# Substitutions in a nanobody against a Lapidilactobacillus HMA domain

The nanobody covers a face of β-strands, with an adjoining helix and loops, on an HMA domain-containing protein from Lapidilactobacillus. All structures and binding verdicts here are computed, not measured.

Target sequence: MEQLTITLEPLACQSCFEQIQDALEQQPGVGEVAAYFKTNKLVIQFNLKSTSDAELEKVVTSMGYNVAKTSVAR

Starting nanobody: QVQLQESGGGLVQAGGSLRLSCTTSGFTSNLYSLSWFRQAPGEEREFVGRIRVSSGSTRYADSVKGRFTISRDNAKNTFYLQMNSLKTEDTAVYYCAAMTWDEAVFYWGQGTQVTVSS

The two are predicted to dock like this:
């Protein structure tokens, strides 16, 4: 399992994080998705056999949210 | 100090049931979620399910939906995995894992063996 951390541009709305979490959880190979509202971060546990960091980032941007940076930990 | 301890693993016949426990310490008020994972020999660790502490919301992997249930006993700082209608494919070491509100790191237990015989 790999870990992707996505830092978003600041959001005003906690329910926005919940919507992003739900969308990410529906993707194949995704485990837990944690949202850190105070620091505008999403932490996603995922399996490289089923998806990728790039595909998961696309989910977030396709919903209309701006991504400030990403990092992957193995 | 943060600690997770699994218990309740063992040998069970296919079609049977087993309840695993995960006792948490050092996590009071800062737990975000509690998850269960499993690892069969020669395979990668696989997501089983999770419960979010504040909402009680649960999610399960498709392979266990309708058979496994996660619950919490707030009074005892203990989370449970109720496993019903067990299959030989459920044979694995089961891990509980926690995330907190203040860190982007999973905390892992040591695991408990579940063996389902036919």
């Amino acid at each position: 399992m790999e870990q992707l951390t996505i830092t978003l541009e600041p959001l005003a709305c906690q329910s926005c994080f919940e919507q992003i979490q739900d969308a990410l959880e529906q993707q194949p190979g995704v485990g837990e998705v944690a949202a850190y509202f105070k620091t505008n971060k999403l932490v996603i546990q995922f399996n490289l056999k089923s998806t990728s960091d790039a595909e998961l980032e696309k989910v977030v941007t396709s919903m209309g949210y701006n991504v400030a940076k990403t990092s992957v930990a193995r | 100090q943060v600690q997770l301890q699994e218990s309740g693993g063992g040998l069970v016949q296919a079609g049977g049931s087993l309840r695993l426990s995960c006792t948490t310490s050092g996590f009071t008020s800062n737990l975000y979620s509690l998850s269960w994972f499993r690892q069969a020999p020669g395979e990668e660790r696989e997501f089983v399910g999770r419960i979010r502490v504040s909402s009680g919301s649960t999610r399960y992997a498709d392979s266990v939906k309708g058979r496994f249930t996660i619950s919490r006993d707030n009074a005892k700082n203990t989370f449970y995995l109720q496993m019903n209608s067990l299959k030989t494919e459920d044979t694995a070491v089961y891990y509980c894992a926690a995330m907190t509100w203040d860190e982007a790191v999973f905390y892992w237990g040591q695991g408990t063996q579940v063996t389902v015989s036919s």

Numbering is sequential along each chain, without an antibody scheme. Each design modifies the template, the best nanobody so far.

## Met99Pro + Phe106Met

Is this CDR3 pair affinity-enhancing, affinity-reducing or neutral?

Result: Predicted to be about neutral, so the template stays. Pro99 keeps methionine's contact with target Ala34 but not with Tyr36 or Val43. Met106, like phenylalanine, lies against target Glu32 and Gln45. The contacts do not explain why the lost packing costs so little.

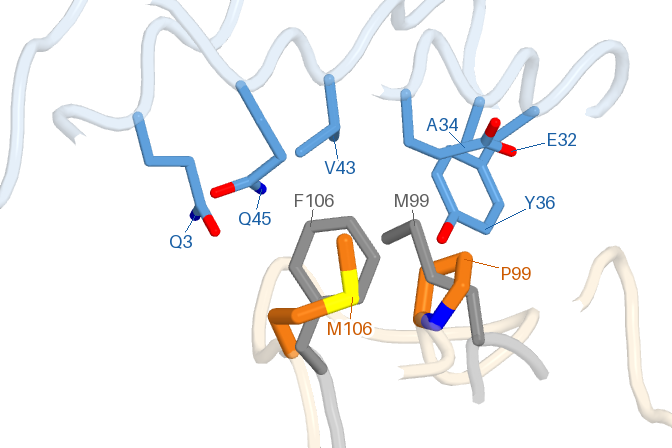
Met99Pro + Phe106Met near target Glu32, Ala34, Tyr36 and Gln45, with old side chains gray, new ones orange and target residues blue. The close-ups each come from a single predicted structure, whose polar contacts are dashed; some don't hold up in repeat predictions, and the text doesn't count them.

## Tyr32Leu + Ala104Trp

What is the call on this pair: keep, cut or indifferent?

Result: Cut; predicted binding is far worse. In the template, Tyr32 of CDR1 hydrogen-bonds to target Gln21 and the Ala35 backbone, while Ala104 of CDR3 rests against target Tyr36. Leucine lacks the hydroxyl and tryptophan may crowd the strands, but the design cannot be placed reliably.

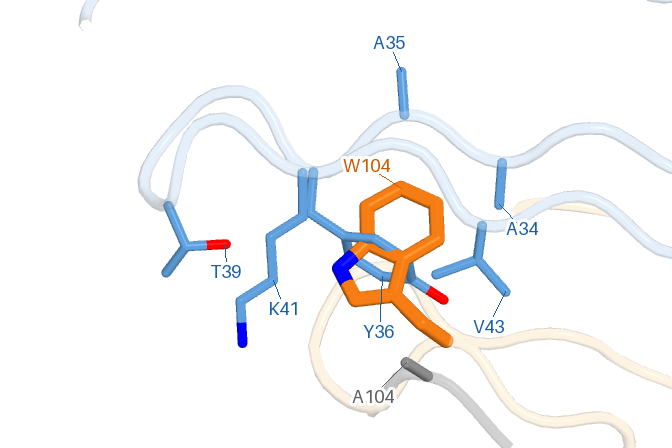
Ala104Trp, overlaid on the template's pose, near target Tyr36, Thr39, Lys41 and Val43.

## Thr100Ala + Trp101Asn

Would this CDR3 design be preferred over the template?

Result: Yes, it is predicted to bind better and becomes the template. Position 100 keeps its backbone hydrogen bond to target Tyr36, and Asn101, like tryptophan, only grazes the target. These contacts neither explain the gain nor assign it to one substitution.

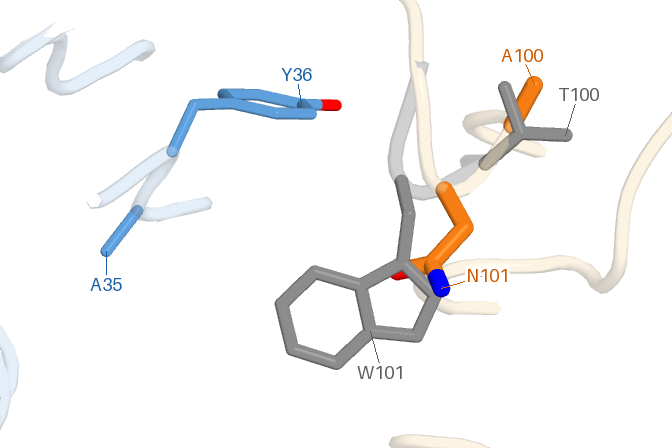
Thr100Ala + Trp101Asn beside target Ala35 and Tyr36.

## Arg52Gly

Does this CDR2 substitution enhance affinity, reduce it or leave it unchanged?

Result: It reduces predicted affinity. Arg52 forms salt bridges with target Glu25 on the helix and Glu32 on a strand, and hydrogen-bonds to the target's Val33 backbone. Glycine makes no lasting contact, so losing those links is the likely cause.

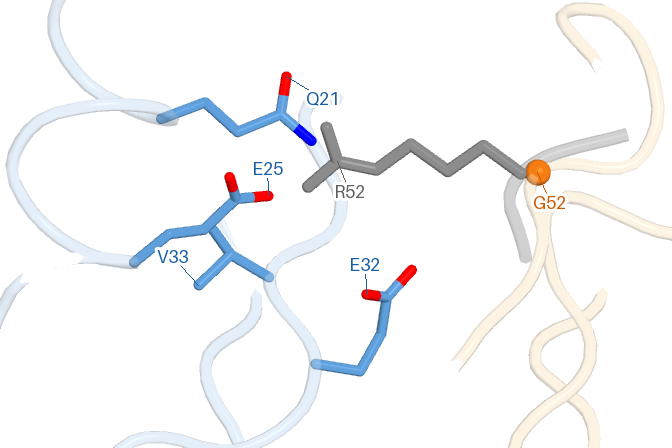
Arg52Gly with target Glu25, Glu32 and Val33.

## Arg59Lys + Ala104Val

Keep this pair, cut it or stay indifferent?

Result: Cut; modelled binding worsens. In CDR2, Lys59 retains hydrogen bonds to the backbone of target Val30 and Gly31, but trades packing against Glu25 for a bond to its backbone. Val104 meets target Tyr36 and Val43, whereas alanine's backbone bonds to Gln3. Either substitution could be responsible.

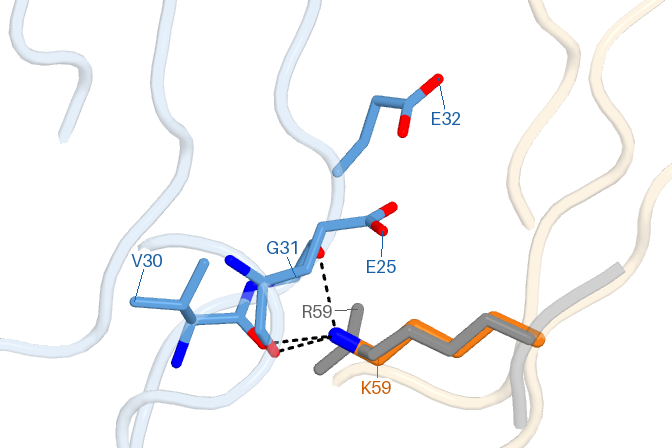
Arg59Lys with target Glu25, Val30 and Gly31.

## Asn101Ser

Would Asn101Ser engage the target better than the template does?

Result: No; predicted binding is about equal, and Asn101 stays. Either small polar side chain merely brushes target Tyr36, suggesting that neither contributes much directly.

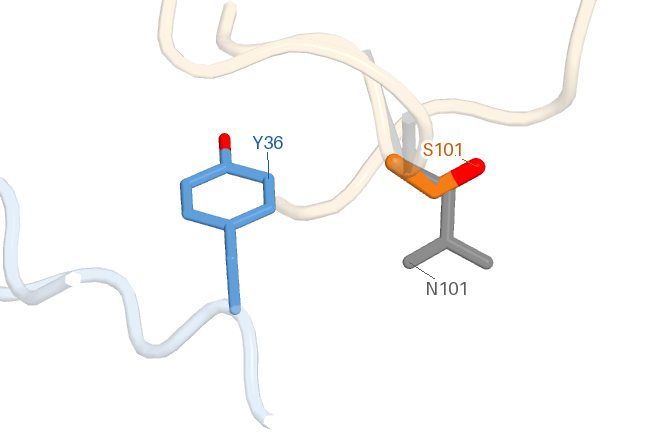
Asn101Ser beside target Tyr36.

## Phe106Arg

How should Phe106Arg be classed: enhancing, reducing or neutral?

Result: Affinity-reducing, by prediction. Phenylalanine lies against target Gln3, Glu32 and Gln45. Arginine hydrogen-bonds to Gln45 and pairs with Glu32, but binder Arg50 and Arg52 lose their salt bridges to that glutamate. The new charge appears to compete for a partner already taken.

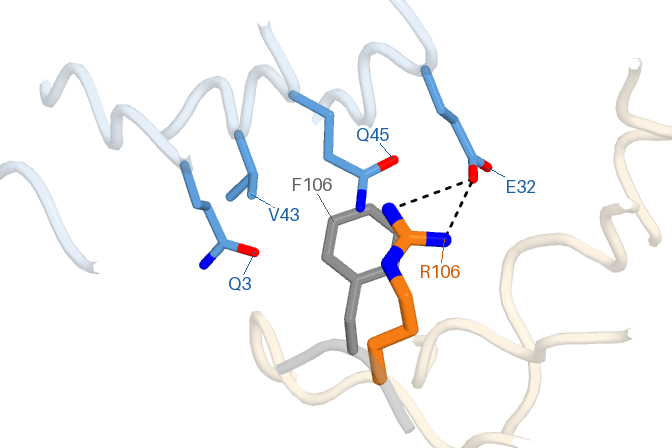
Phe106Arg with target Gln3, Glu32 and Gln45.

## Arg52Tyr + Glu103Asn

Is this pair one to keep, to cut or neither?

Result: Cut; computed binding worsens sharply, and the model finds no dependable placement. Tyrosine cannot reproduce Arg52's salt bridges to target Glu25 and Glu32. Binder Glu103 bonds to target Tyr36 through its backbone, which asparagine could in principle preserve, but the effects are not separated.

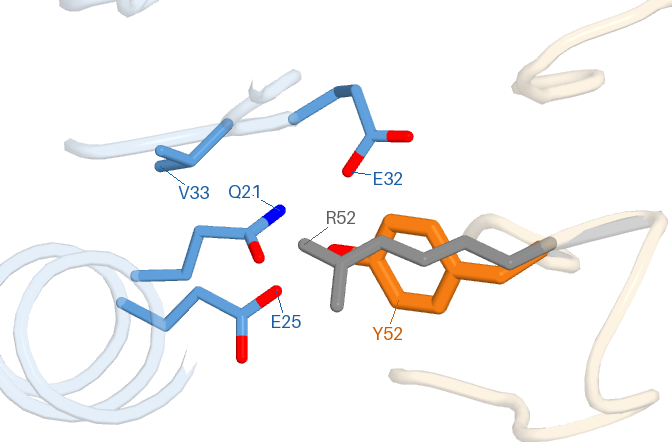
Arg52Tyr, overlaid on the template's pose, near target Glu25 and Glu32.

## Tyr32His + Arg52Leu

Is this design preferable to the template?

Result: No, the template is expected to bind far better. Leucine offers no charge to target Glu25 and Glu32, and histidine may be too short to match tyrosine's hydrogen bonds to target Gln21 and Ala35. With the pose uncertain, both explanations are tentative.

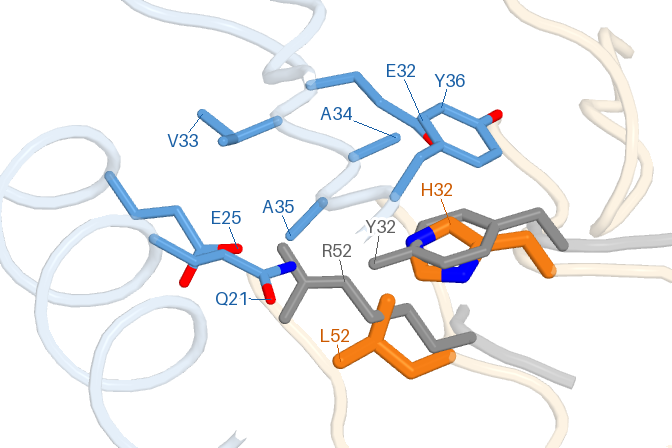
Tyr32His + Arg52Leu with target Gln21, Glu25, Glu32 and Ala35.

## Tyr32Thr + Phe106Asn

Does this pair raise affinity, lower it or do neither?

Result: It greatly lowers predicted affinity. Small polar side chains replace the rings that cover target Ala34 (from position 32) and Gln3, Glu32 and Gln45 (from 106). Lost packing is a plausible cause, though no trustworthy structure emerges to show it.

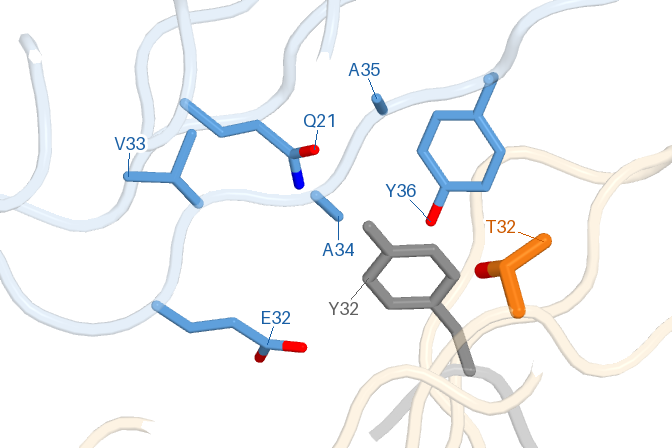
Tyr32Thr with target Gln21, Ala34 and Ala35.

## Arg52Val + Ala104Gln

Keep, cut or indifferent for these substitutions?

Result: Cut; predicted binding falls steeply. Short, uncharged valine cannot bridge target Glu25 and Glu32 as arginine does. Glutamine adds polar bulk at a position whose backbone bonds to target Gln3. The modelled complex is too uncertain to show what either new residue touches.

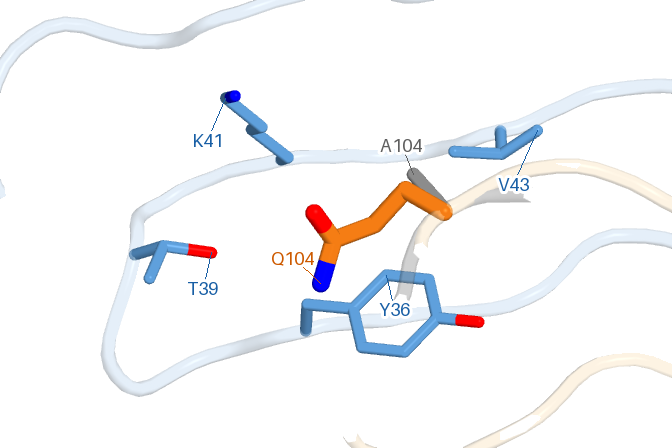
Ala104Gln near target Tyr36, Thr39, Lys41 and Val43.

## Arg59Glu + Phe106His

Would this design be chosen over the template?

Result: No, it is predicted to bind far worse, and its binding geometry is unresolved. Glu59 would put a negative charge where arginine meets target Glu25, probably causing repulsion. His106 brings a smaller, more polar ring to the target's strands and may share the blame.

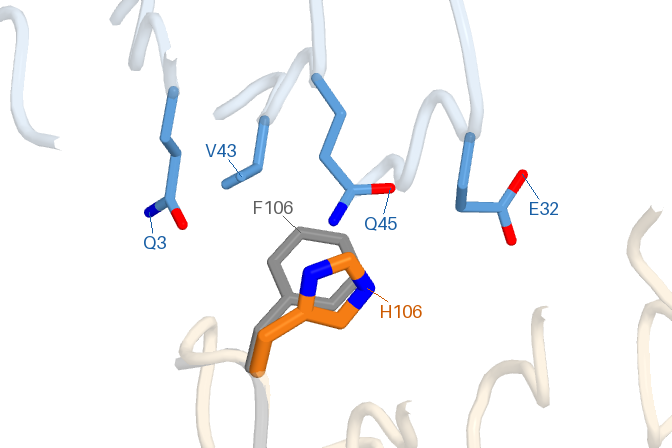
Phe106His, overlaid on the template's pose, near target Gln3, Glu32, Val43 and Gln45.

## Ala100Gly + Ala104Pro

Is this CDR3 pair enhancing, reducing or neutral toward the target?

Result: It enhances predicted affinity and becomes the template. Gly100 keeps the backbone hydrogen bond to target Tyr36. Pro104 trades alanine's backbone bond to target Gln3 for packing against Tyr36 and Val43, while binder Phe106 loses touch with target Glu32. Val104 reaches the same patch in a poorer design, so loop shape may matter as well as packing, but neither substitution is tested alone.

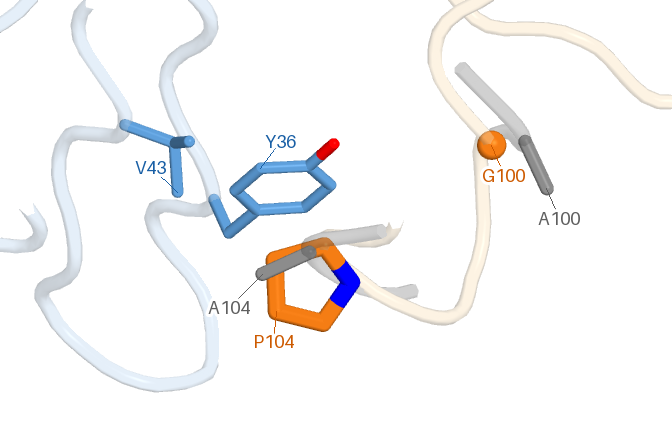
Ala100Gly + Ala104Pro with target Tyr36 and Val43.

## Met99Ile

What is the call on Met99Ile: keep, cut or indifferent?

Result: Keep; modelled binding improves, making this the template. Isoleucine covers the same target residues as methionine: Ala34, Tyr36 and Val43. Elsewhere, binder Arg45 reaches target Met1, and binder Phe106 gains packing and a backbone hydrogen bond with target Gln3. The stiffer, branched side chain may seat the loop more snugly.

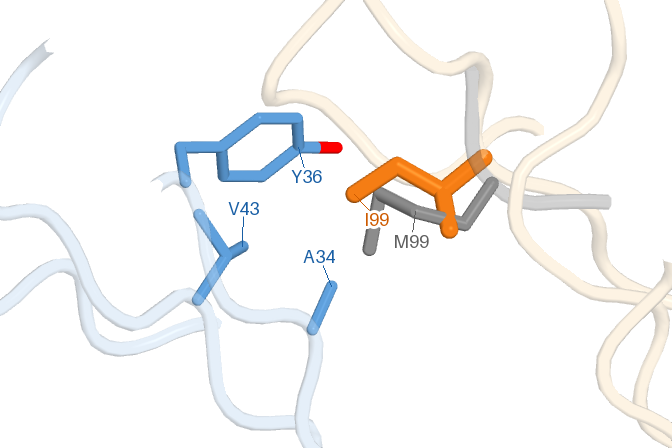
Met99Ile with target Ala34, Tyr36 and Val43.

## Arg52Tyr

Would Arg52Tyr on its own be preferred over the template?

Result: No, the template is predicted to bind far better. Tyrosine hydrogen-bonds to target Gln21 and Glu25 and keeps the bond to the Val33 backbone, but both salt bridges are gone. Neutral hydrogen bonds seem a poor replacement between two glutamates.

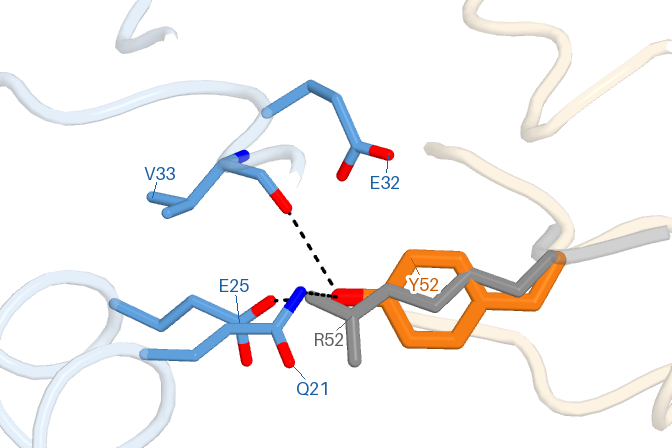
Arg52Tyr with target Gln21, Glu25, Glu32 and Val33.

## Arg52Glu

Is this charge reversal affinity-enhancing, affinity-reducing or neutral?

Result: Strongly affinity-reducing in the model. Glu52 loses arginine's contacts and only skims target Gln21, probably repelled by Glu25 and Glu32. Binder Arg59 gains a salt bridge to target Glu32 and binder Trp108 meets target Gln45, evidently without making up the loss.

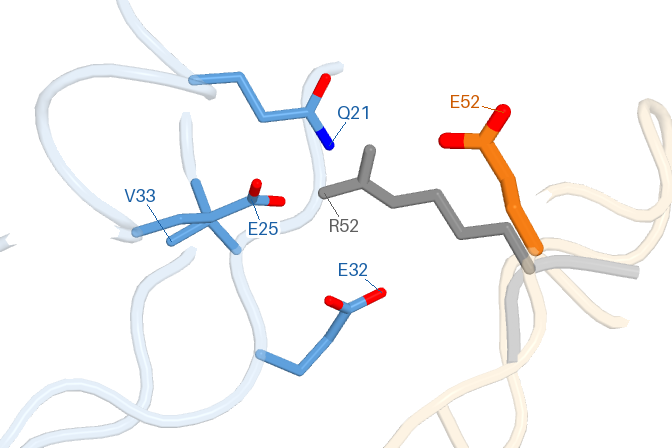
Arg52Glu with target Gln21, Glu25 and Glu32.

## Arg52Lys + Phe106Trp

Should this pair be kept, cut or treated as indifferent?

Result: Cut; computed binding is far weaker. Although positive, Lys52 makes neither salt bridge and just grazes target Gln21, suggesting that arginine's reach and forked tip matter too. Trp106 still lies against target Glu32 and Gln45 and hydrogen-bonds to Gln3, but leaves Val43, and binder Ile99 loses target Tyr36. Both substitutions may contribute.

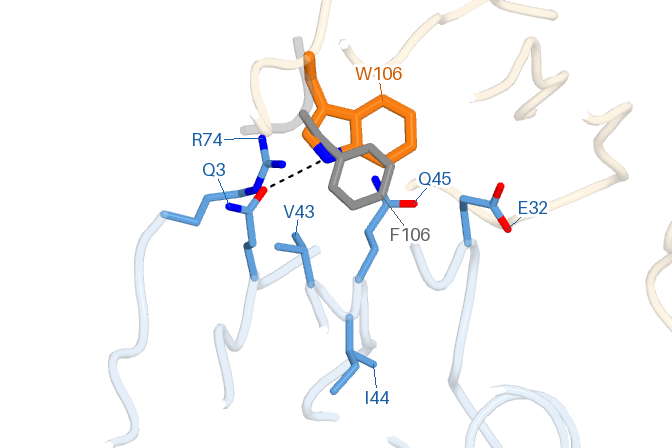
Phe106Trp with target Gln3, Glu32, Val43 and Gln45.

## Arg50Leu + Phe106Tyr

Would this design engage the target better than the template does?

Result: No, it is expected to bind far worse. In CDR2, Leu50 still touches target Glu32 but lacks arginine's salt bridges to Glu25 and Glu32. Tyr106 hydrogen-bonds to Glu32 and keeps Gln45 while losing Gln3 and Val43. Binder Arg52 also loses its bridge to Glu32, so a disrupted charge network is the likely cause, though the two effects are not separated.

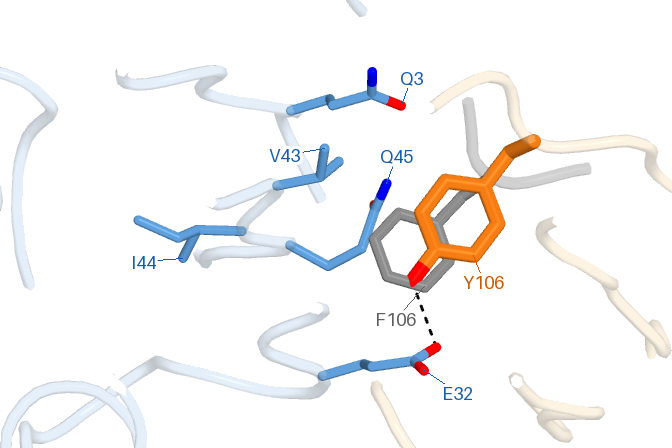
Phe106Tyr with target Gln3, Glu32, Val43 and Gln45.

## Met99Ile + Thr100Gly + Trp101Asn + Ala104Pro

The best design overall carries these four CDR3 substitutions. It is predicted to bind far better than the starting nanobody, and its interface is modelled with confidence.

Final nanobody: QVQLQESGGGLVQAGGSLRLSCTTSGFTSNLYSLSWFRQAPGEEREFVGRIRVSSGSTRYADSVKGRFTISRDNAKNTFYLQMNSLKTEDTAVYYCAAIGNDEPVFYWGQGTQVTVSS

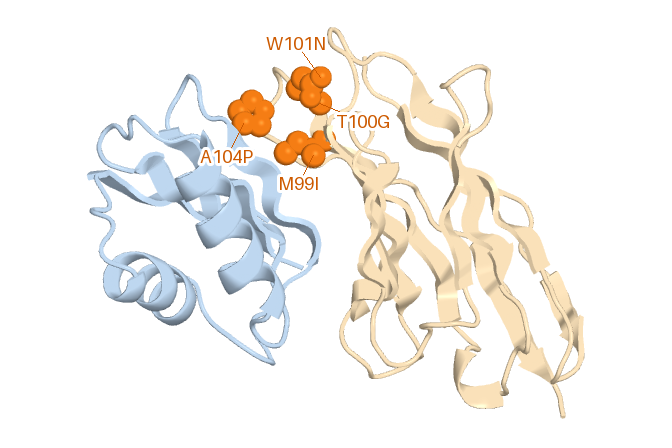
The whole final complex, with the target pale blue, the binder pale orange and the side chains that differ from the start as orange spheres.

What does this target want from a binder? The predictions favor arginines at binder positions 50, 52 and 59, facing target Glu25 and Glu32. The case is firmest for Arg52, where every replacement fares worse; the other two are changed only in pairs. Binder Tyr32, which links target Gln21 to the Ala35 backbone, also looks worth keeping, again on the evidence of pairs.

Across the strands, the predictions favor nonpolar side chains: Ile99 against target Ala34, Tyr36 and Val43, and Phe106 against target Gln3, Glu32, Val43 and Gln45. Gly100 and Pro104 together suit the loop beside target Tyr36, and position 101 accepts asparagine or serine. The models argue against acidic residues near the target's glutamates, a competing positive charge at 106 and, less certainly, large side chains at 104.